Student: The target is LSm5, a yeast U6 snRNA-associated Sm-like protein: MSLLPDVLPLEVIDKTIGQAVWIILQSQPNREFTGTLIGFDDFVNVIIEDAVEWGIDPNDDFKEIIIMEHHGRMLLSGNNIAMLVPGGKR

The starting binder is a nanobody: QVQLVESGGGLVQPGGSLRLSCAASGFTYRPRFLGWFRQDPGKEREFVAALGSAGGPTAYADSVKGRFTISRDNAKNTLYLQMNNPKPEDTAVYYCARLTYDTSSGSGRYILYWGQGTQVTVSS

This is the structural model for those sequences.
């Protein structure tokens, strides 16, 4: 079962290693991440470096804000990923 | 019922400009992702540009950076793709994509919705 959007096959993800990505979580609708894709495994669990976590301003539904900046590497489970977008820069 | 309708496609000269629109209707939940993808016959669908739910972050494929601009008008519930300096390689069917929460199947999940596409042809 694919844990990624239907339009991003594994070879596209492989070509994204070392580049910026934008990740939207499946079960956490207010959690999005941007950062550098370091690697992934066969289940599309991904490692992201220097991830920035984005949320929505509680006072303005149309304004995104930085919730947290993560230093170093973090692992995101493929089961929780709804969308992985190559080139996720602001 | 939900609907995404692309418009603004057509024939454009290299170096010209074209603006694509995607009007959304019938959605209950705000989008978490809005984007443009494109596809040539016989090829896989290619990412072009994306916006988050509140108008950031913005992402672009390397092949269109500096030439295409994605934007939205919240009052009109419409997503745009401004295509400046198009090249013959940009010829494709362009699709609007919207990722939004859907509770019709129980506890809810994100579903990726697609428009029907609009043809852009850049003359050589």
């Amino acid at each position: 079962m694919s844990l990624l959007p239907d339009v991003l096959p594994l070879e596209v993800i492989d070509k994204t290693i070392g580049q910026a990505v934008w990740i939207i979580l499946q079960s956490q609708p207010n959690r999005e991440f941007t950062g550098t894709l370091i690697g992934f495994d066969d289940f599309v669990n991904v490692i992201i470096e220097d991830a920035v976590e984005w949320g929505i301003d509680p006072n303005d539904d149309f304004k995104e804000i930085i919730i947290m900046e993560h230093h170093g590497r973090m692992l995101l489970s493929g089961n929780n990923i709804a969308m992985l977008v190559p080139g996720g820069k602001r | 019922q939900v609907q995404l309708v692309e418009s603004g496609g057509g024939l454009v000269q290299p170096g010209g400009s074209l603006r694509l629109s995607c009007a959304a209707s019938g959605f209950t939940y705000r989008p978490r992702f809005l984007g443009w993808f494109r596809q040539d016959p016989g090829k896989e669908r290619e990412f072009v540009a994306a916006l988050g739910s509140a108008g950031g972050p913005t992402a672009y494929a390397d092949s269109v950076k500096g030439r295409f601009t994605i934007s939205r008008d919240n009052a009109k519930n419409t997503l745009y793709l401004q295509m400046n300096n198009p090249k013959p390689e940009d010829t494709a069917v362009y699709y609007c994509a919207r990722l939004t929460y859907d509770t019709s199947s129980g506890s809810g999940r994100y579903i990726l919705y697609w428009g029907q596409g609009t043809q852009v042809t850049v003359s050589s």

Where is the site?

Tutor: It spans target strand residues, including W22, I24, W54, E64, M83 and V85, and nearby loops. Numbering is sequential along each chain, not an antibody scheme. All structures and outcomes here are predictions, untested by experiment. Each variant edits the parent, the best design so far.

Student: Does L51T/L99E weaken or strengthen binding?

Tutor: It weakens predicted binding. Binder leucines in CDR2 and CDR3 turn polar, but neither design has a reliable pose, so contacts cannot explain why.

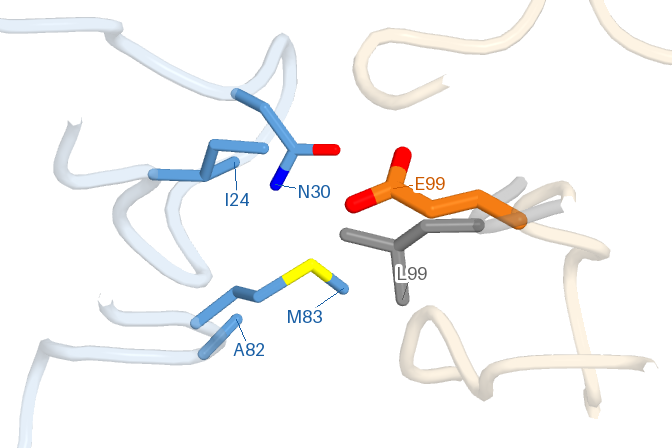
L99E with target I24, N30, A82 and M83; old side chains are gray, new ones orange and target residues blue. In every panel, a dashed line is a polar contact in that particular model; the description keeps to bonds found in a majority of the models.

Student: Is R32D/A54Y good or bad news?

Tutor: Bad: predicted binding suffers. CDR1 reverses a charge and CDR2 gains a ring, again without a trustworthy pose to interpret.

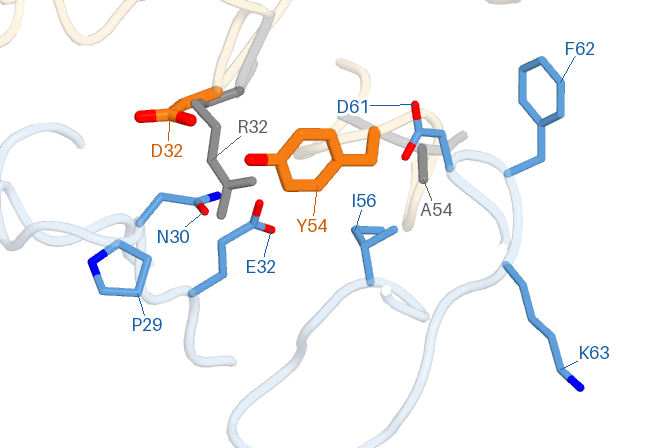
R32D/A54Y with target N30, E32, D61 and F62.

Student: Your verdict on A54G/P57I: tighter, looser or the same?

Tutor: Tighter in the prediction, making this the parent. A credible pose appears. In CDR2, G54's backbone hydrogen-bonds to target E64, while I57 lies against target W22, T34, W54, G88 and K89. Isoleucine plausibly suits those tryptophans, though either edit could be responsible.

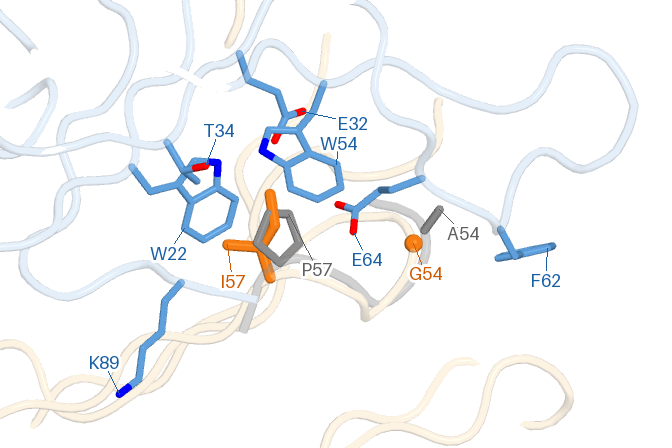
A54G/P57I with target W22, T34, W54, E64 and K89.

Student: What does L112F do to affinity?

Tutor: It leaves predicted affinity about level, so the parent keeps leucine. Either hydrophobic side chain at this CDR3 position rests on target M83.

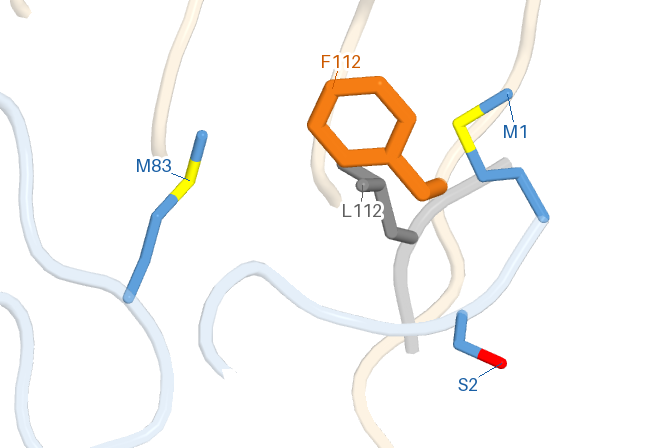
L112F with target M1, S2 and M83.

Student: Does G56S weaken or strengthen binding?

Tutor: It strengthens modelled binding and is kept. This CDR2 position retains its backbone hydrogen bond to target E64, and serine adds packing and another hydrogen bond there. Its hydroxyl probably suits the carboxylate.

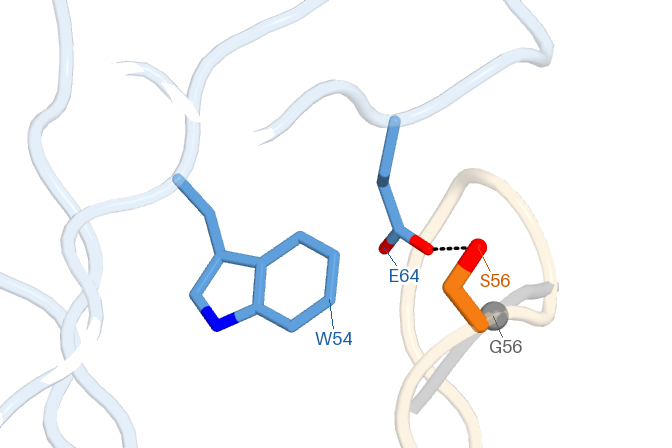
G56S with target W54 and E64.

Student: Is S53G/L112Q good or bad news?

Tutor: Bad: predicted binding falls sharply. The parent's S53, in CDR2, bonds through its backbone to target E64, and its L112 meets target M83; the variant has no dependable pose. Polar glutamine may suit methionine poorly, but the edits aren't separated.

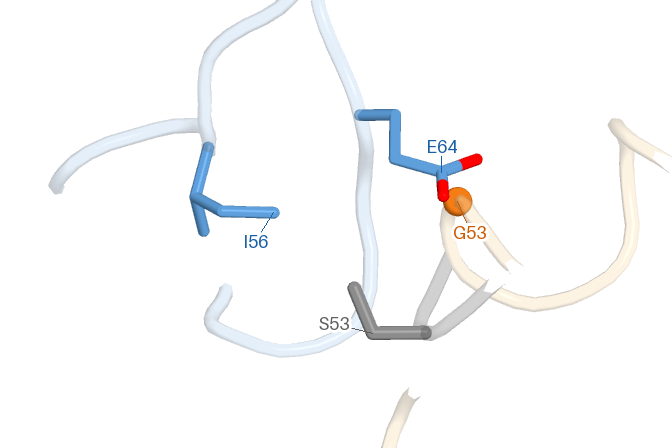
S53G laid onto the parent's pose, with target I56 and E64.

Student: And A59F: tighter, looser or the same?

Tutor: Far looser, as computed. Binder A59 in CDR2 only grazes target V85 through G88, and with phenylalanine the pose becomes uncertain. There may be no room for a ring.

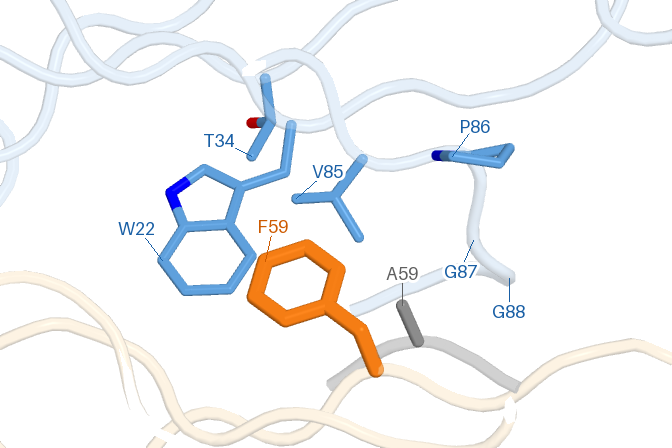
A59F with target W22, V85, P86, G87 and G88.

Student: What does R30L/L99F do to affinity?

Tutor: It greatly reduces expected affinity, leaving no reliable pose. The parent's R30, in CDR1, lies against target I56 and D61 and bonds to D61's backbone, while its L99 touches target I24 and M83. Losing arginine's bond or crowding position 99 could be responsible.

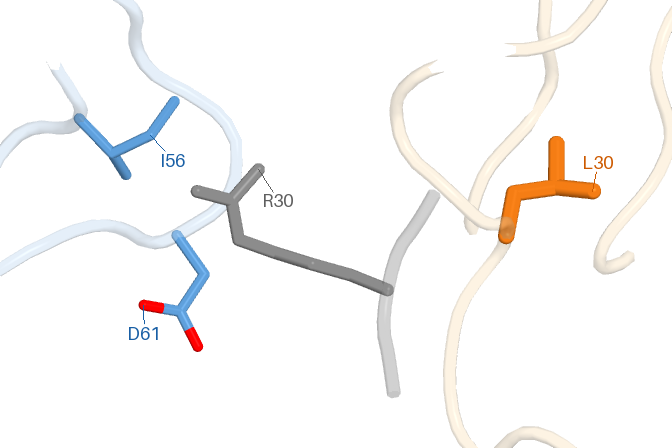
R30L laid onto the parent's pose, with target I56 and D61.

Student: Does L112A weaken or strengthen binding?

Tutor: It weakens predicted binding severely. Alanine gives up target M83 and merely brushes target L4. Binder I57 and L99 also lose target K89 and I24, respectively. Hydrophobic bulk here seems to steady the wider interface.

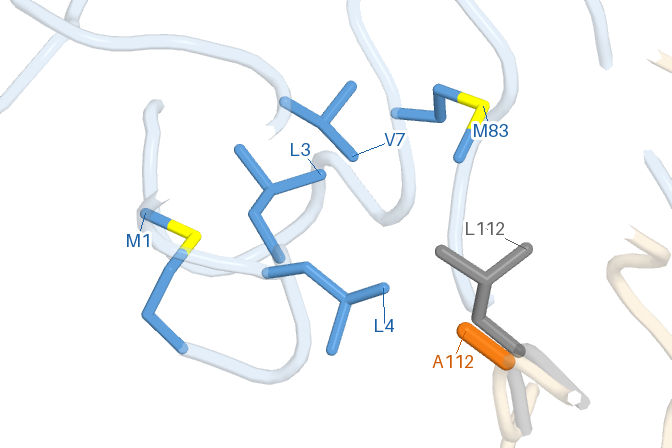
L112A with target L4, V7 and M83.

Student: Is R32N/S53G good or bad news?

Tutor: Good: predicted binding rises, and both edits carry forward. Binder N32 hydrogen-bonds to target N30, which arginine only leaned on, while binder position 53 loses its backbone bond to target E64. Elsewhere, binder R30 gains a bond to target N30 and binder Y110 loses one to target Q26. With such mixed changes, neither edit earns sole credit.

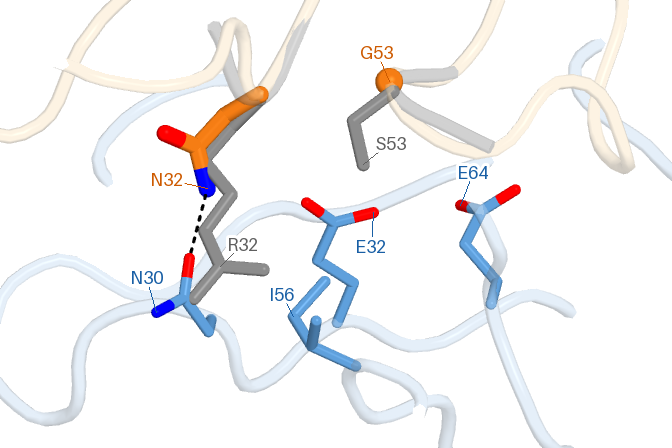
R32N/S53G with target N30, E32, I56 and E64.

Student: Your verdict on R30K/Y110K?

Tutor: Much looser in the prediction, with no settled pose. The parent's R30 bonds to target N30 and D61. Its Y110, in CDR3, covers target I24, Q26 and A82 and bonds to target L25's backbone. Lysine probably cannot replace arginine's branched bonding group, tyrosine's ring, or both.

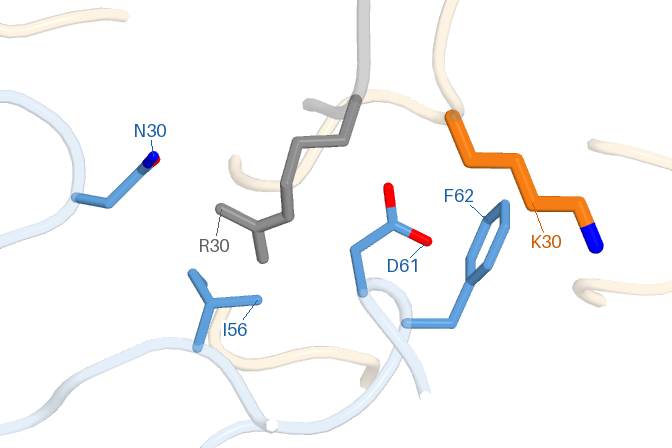
R30K laid onto the parent's pose, with target N30, I56 and D61.

Student: What does S56Y/Y110V do to affinity?

Tutor: It reduces computed affinity steeply. Binder Y56 touches target K63 and E64 but lacks serine's backbone bond to E64 and contact with target W54. Binder V110 keeps target Q26 and A82, adding a backbone bond to Q26, but loses target I24 and L25. Either set of losses could matter.

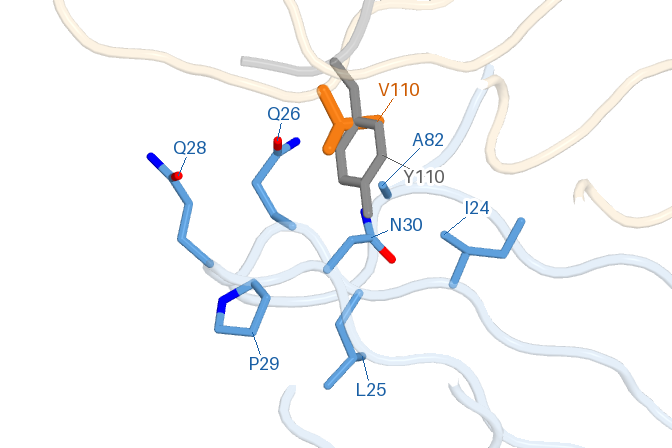
Y110V with target I24, L25, Q26 and A82.

Student: Does G52S/L112F weaken or strengthen binding?

Tutor: It strengthens predicted binding and becomes the parent. In CDR2, glycine only skimmed target W22 and E64; serine presses against the first and hydrogen-bonds to the second. Binder L112 has no consistent contact by this stage, whereas F112 reaches target P5 and M83. L112F alone is neutral in an earlier parent, which hints that serine matters, but the background differs.

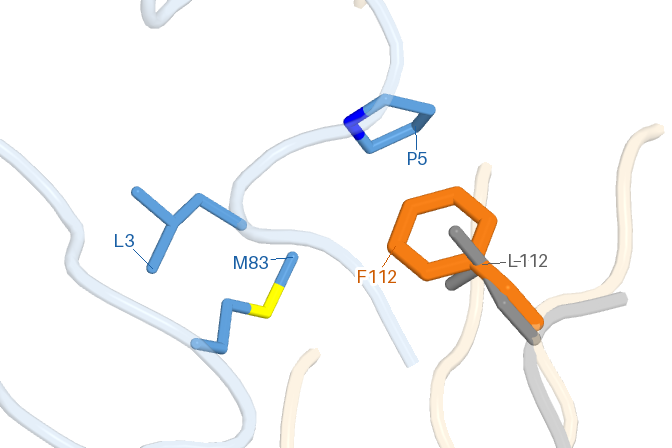
L112F with target L3, P5 and M83.

Student: Is S52Y/Y101F good or bad news?

Tutor: Bad: modelled binding drops heavily, and the pose is uncertain. The variant replaces the serine beside target W22 and E64, and removes the hydroxyl from CDR3's Y101, which rests on target P29 in the parent.

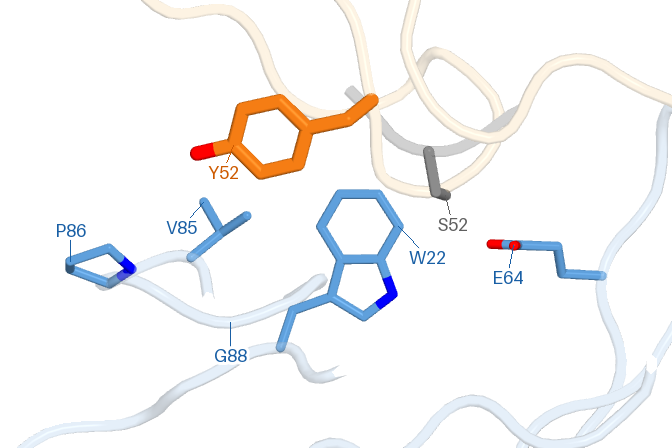
S52Y with target W22, E64, V85, P86 and G88.

Student: And S52Y alone: tighter, looser or the same?

Tutor: Far looser, as predicted structures go, again without a reliable pose. Tyrosine is enough to do the damage, probably by overfilling serine's space beside target W22 and E64. Y101F's own effect remains unknown.

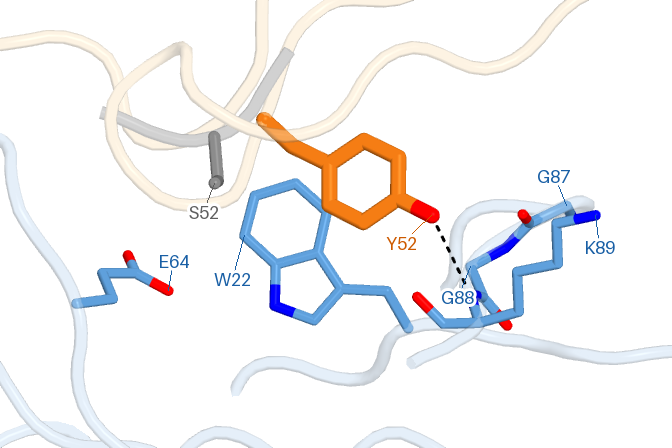
S52Y with target W22, E64, G87, G88 and K89.

Student: What does A59V do to affinity?

Tutor: It greatly reduces predicted affinity. Where alanine made glancing contact, valine presses on target W22, V85 and G87, but binder I57 loses target K89. Together with A59F, this suggests that extra bulk here disturbs CDR2's fit, even when it adds contacts.

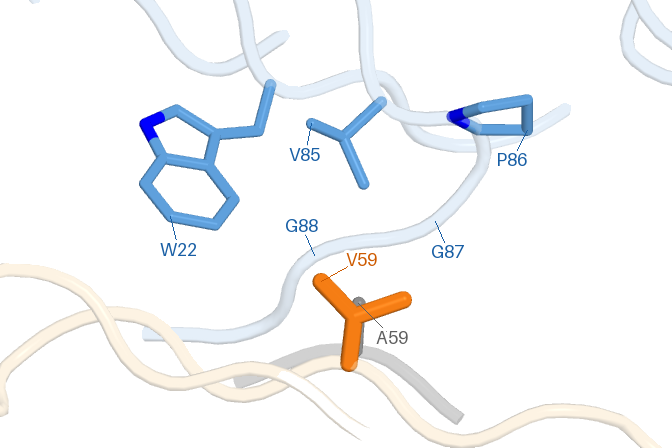
A59V with target W22, V85 and G87.

Student: Does N32R/F112M weaken or strengthen binding?

Tutor: It weakens computed binding. Binder N32 only brushes the target in this parent, and arginine gains contact with target N30 and I56. Binder M112 keeps target M83 but loses target P5. That loss may outweigh the gain, though neither edit is isolated.

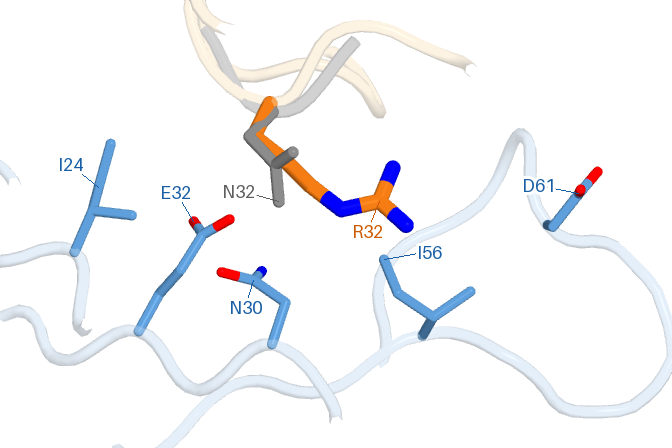
N32R with target I24, N30, E32 and I56.

Student: Is S52G/Y110N good or bad news?

Tutor: Bad: predicted binding suffers greatly. Binder G52 loses the bond to target E64 and scarcely reaches target W22, and binder S56 loses its packing and backbone bond with E64. Binder N110 hydrogen-bonds to target L25 and Q26 but, of tyrosine's packing partners, keeps only target A82. The added bonds apparently cannot offset these losses.

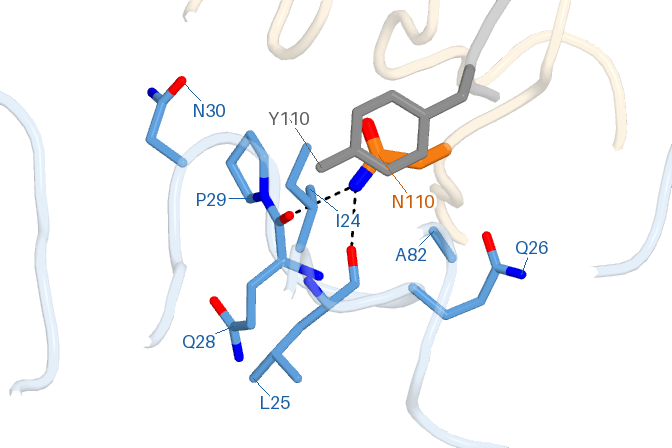
Y110N with target I24, L25, Q26, P29 and A82.

Student: Which design comes out best overall?

Tutor: The one carrying R32N/G52S/S53G/A54G/G56S/P57I/L112F. It is predicted to bind far better than the start, with a confidently modelled interface. Its sequence is: QVQLVESGGGLVQPGGSLRLSCAASGFTYRPNFLGWFRQDPGKEREFVAALSGGGSITAYADSVKGRFTISRDNAKNTLYLQMNNPKPEDTAVYYCARLTYDTSSGSGRYIFYWGQGTQVTVSS

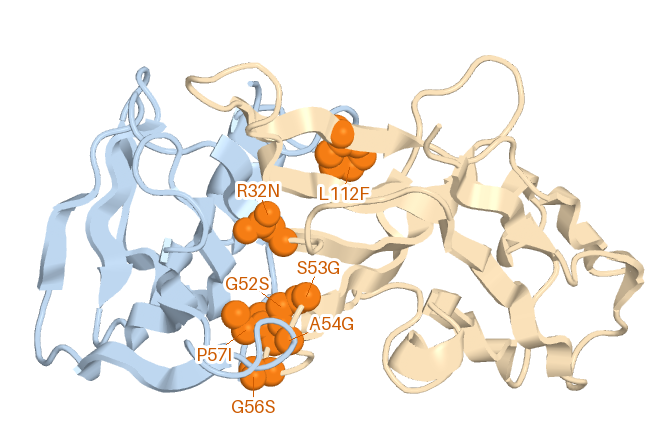
The final complex, with the target pale blue, the binder pale orange and side chains that differ from the start as orange spheres.

Student: What does this target want from a binder?

Tutor: The predictions favor a compact CDR2 that hydrogen-bonds to target E64, through serines at 52 and 56 and the backbone of G54, beside a hydrophobic I57 against target W22 and W54. In CDR3, they favor tyrosine at 110, covering target I24 through Q26, and a large hydrophobic residue at 112 by target P5 and M83. In CDR1, arginine at 30 reaches target I56 and D61. Binder F33, F37, F47 and W114 add aromatic packing, although no variant tests them.

The predictions disfavor enlarging binder A59, putting tyrosine at 52 or shrinking 112 to alanine. Replacing binder R30 or Y110 also looks costly, though that evidence comes only from paired edits.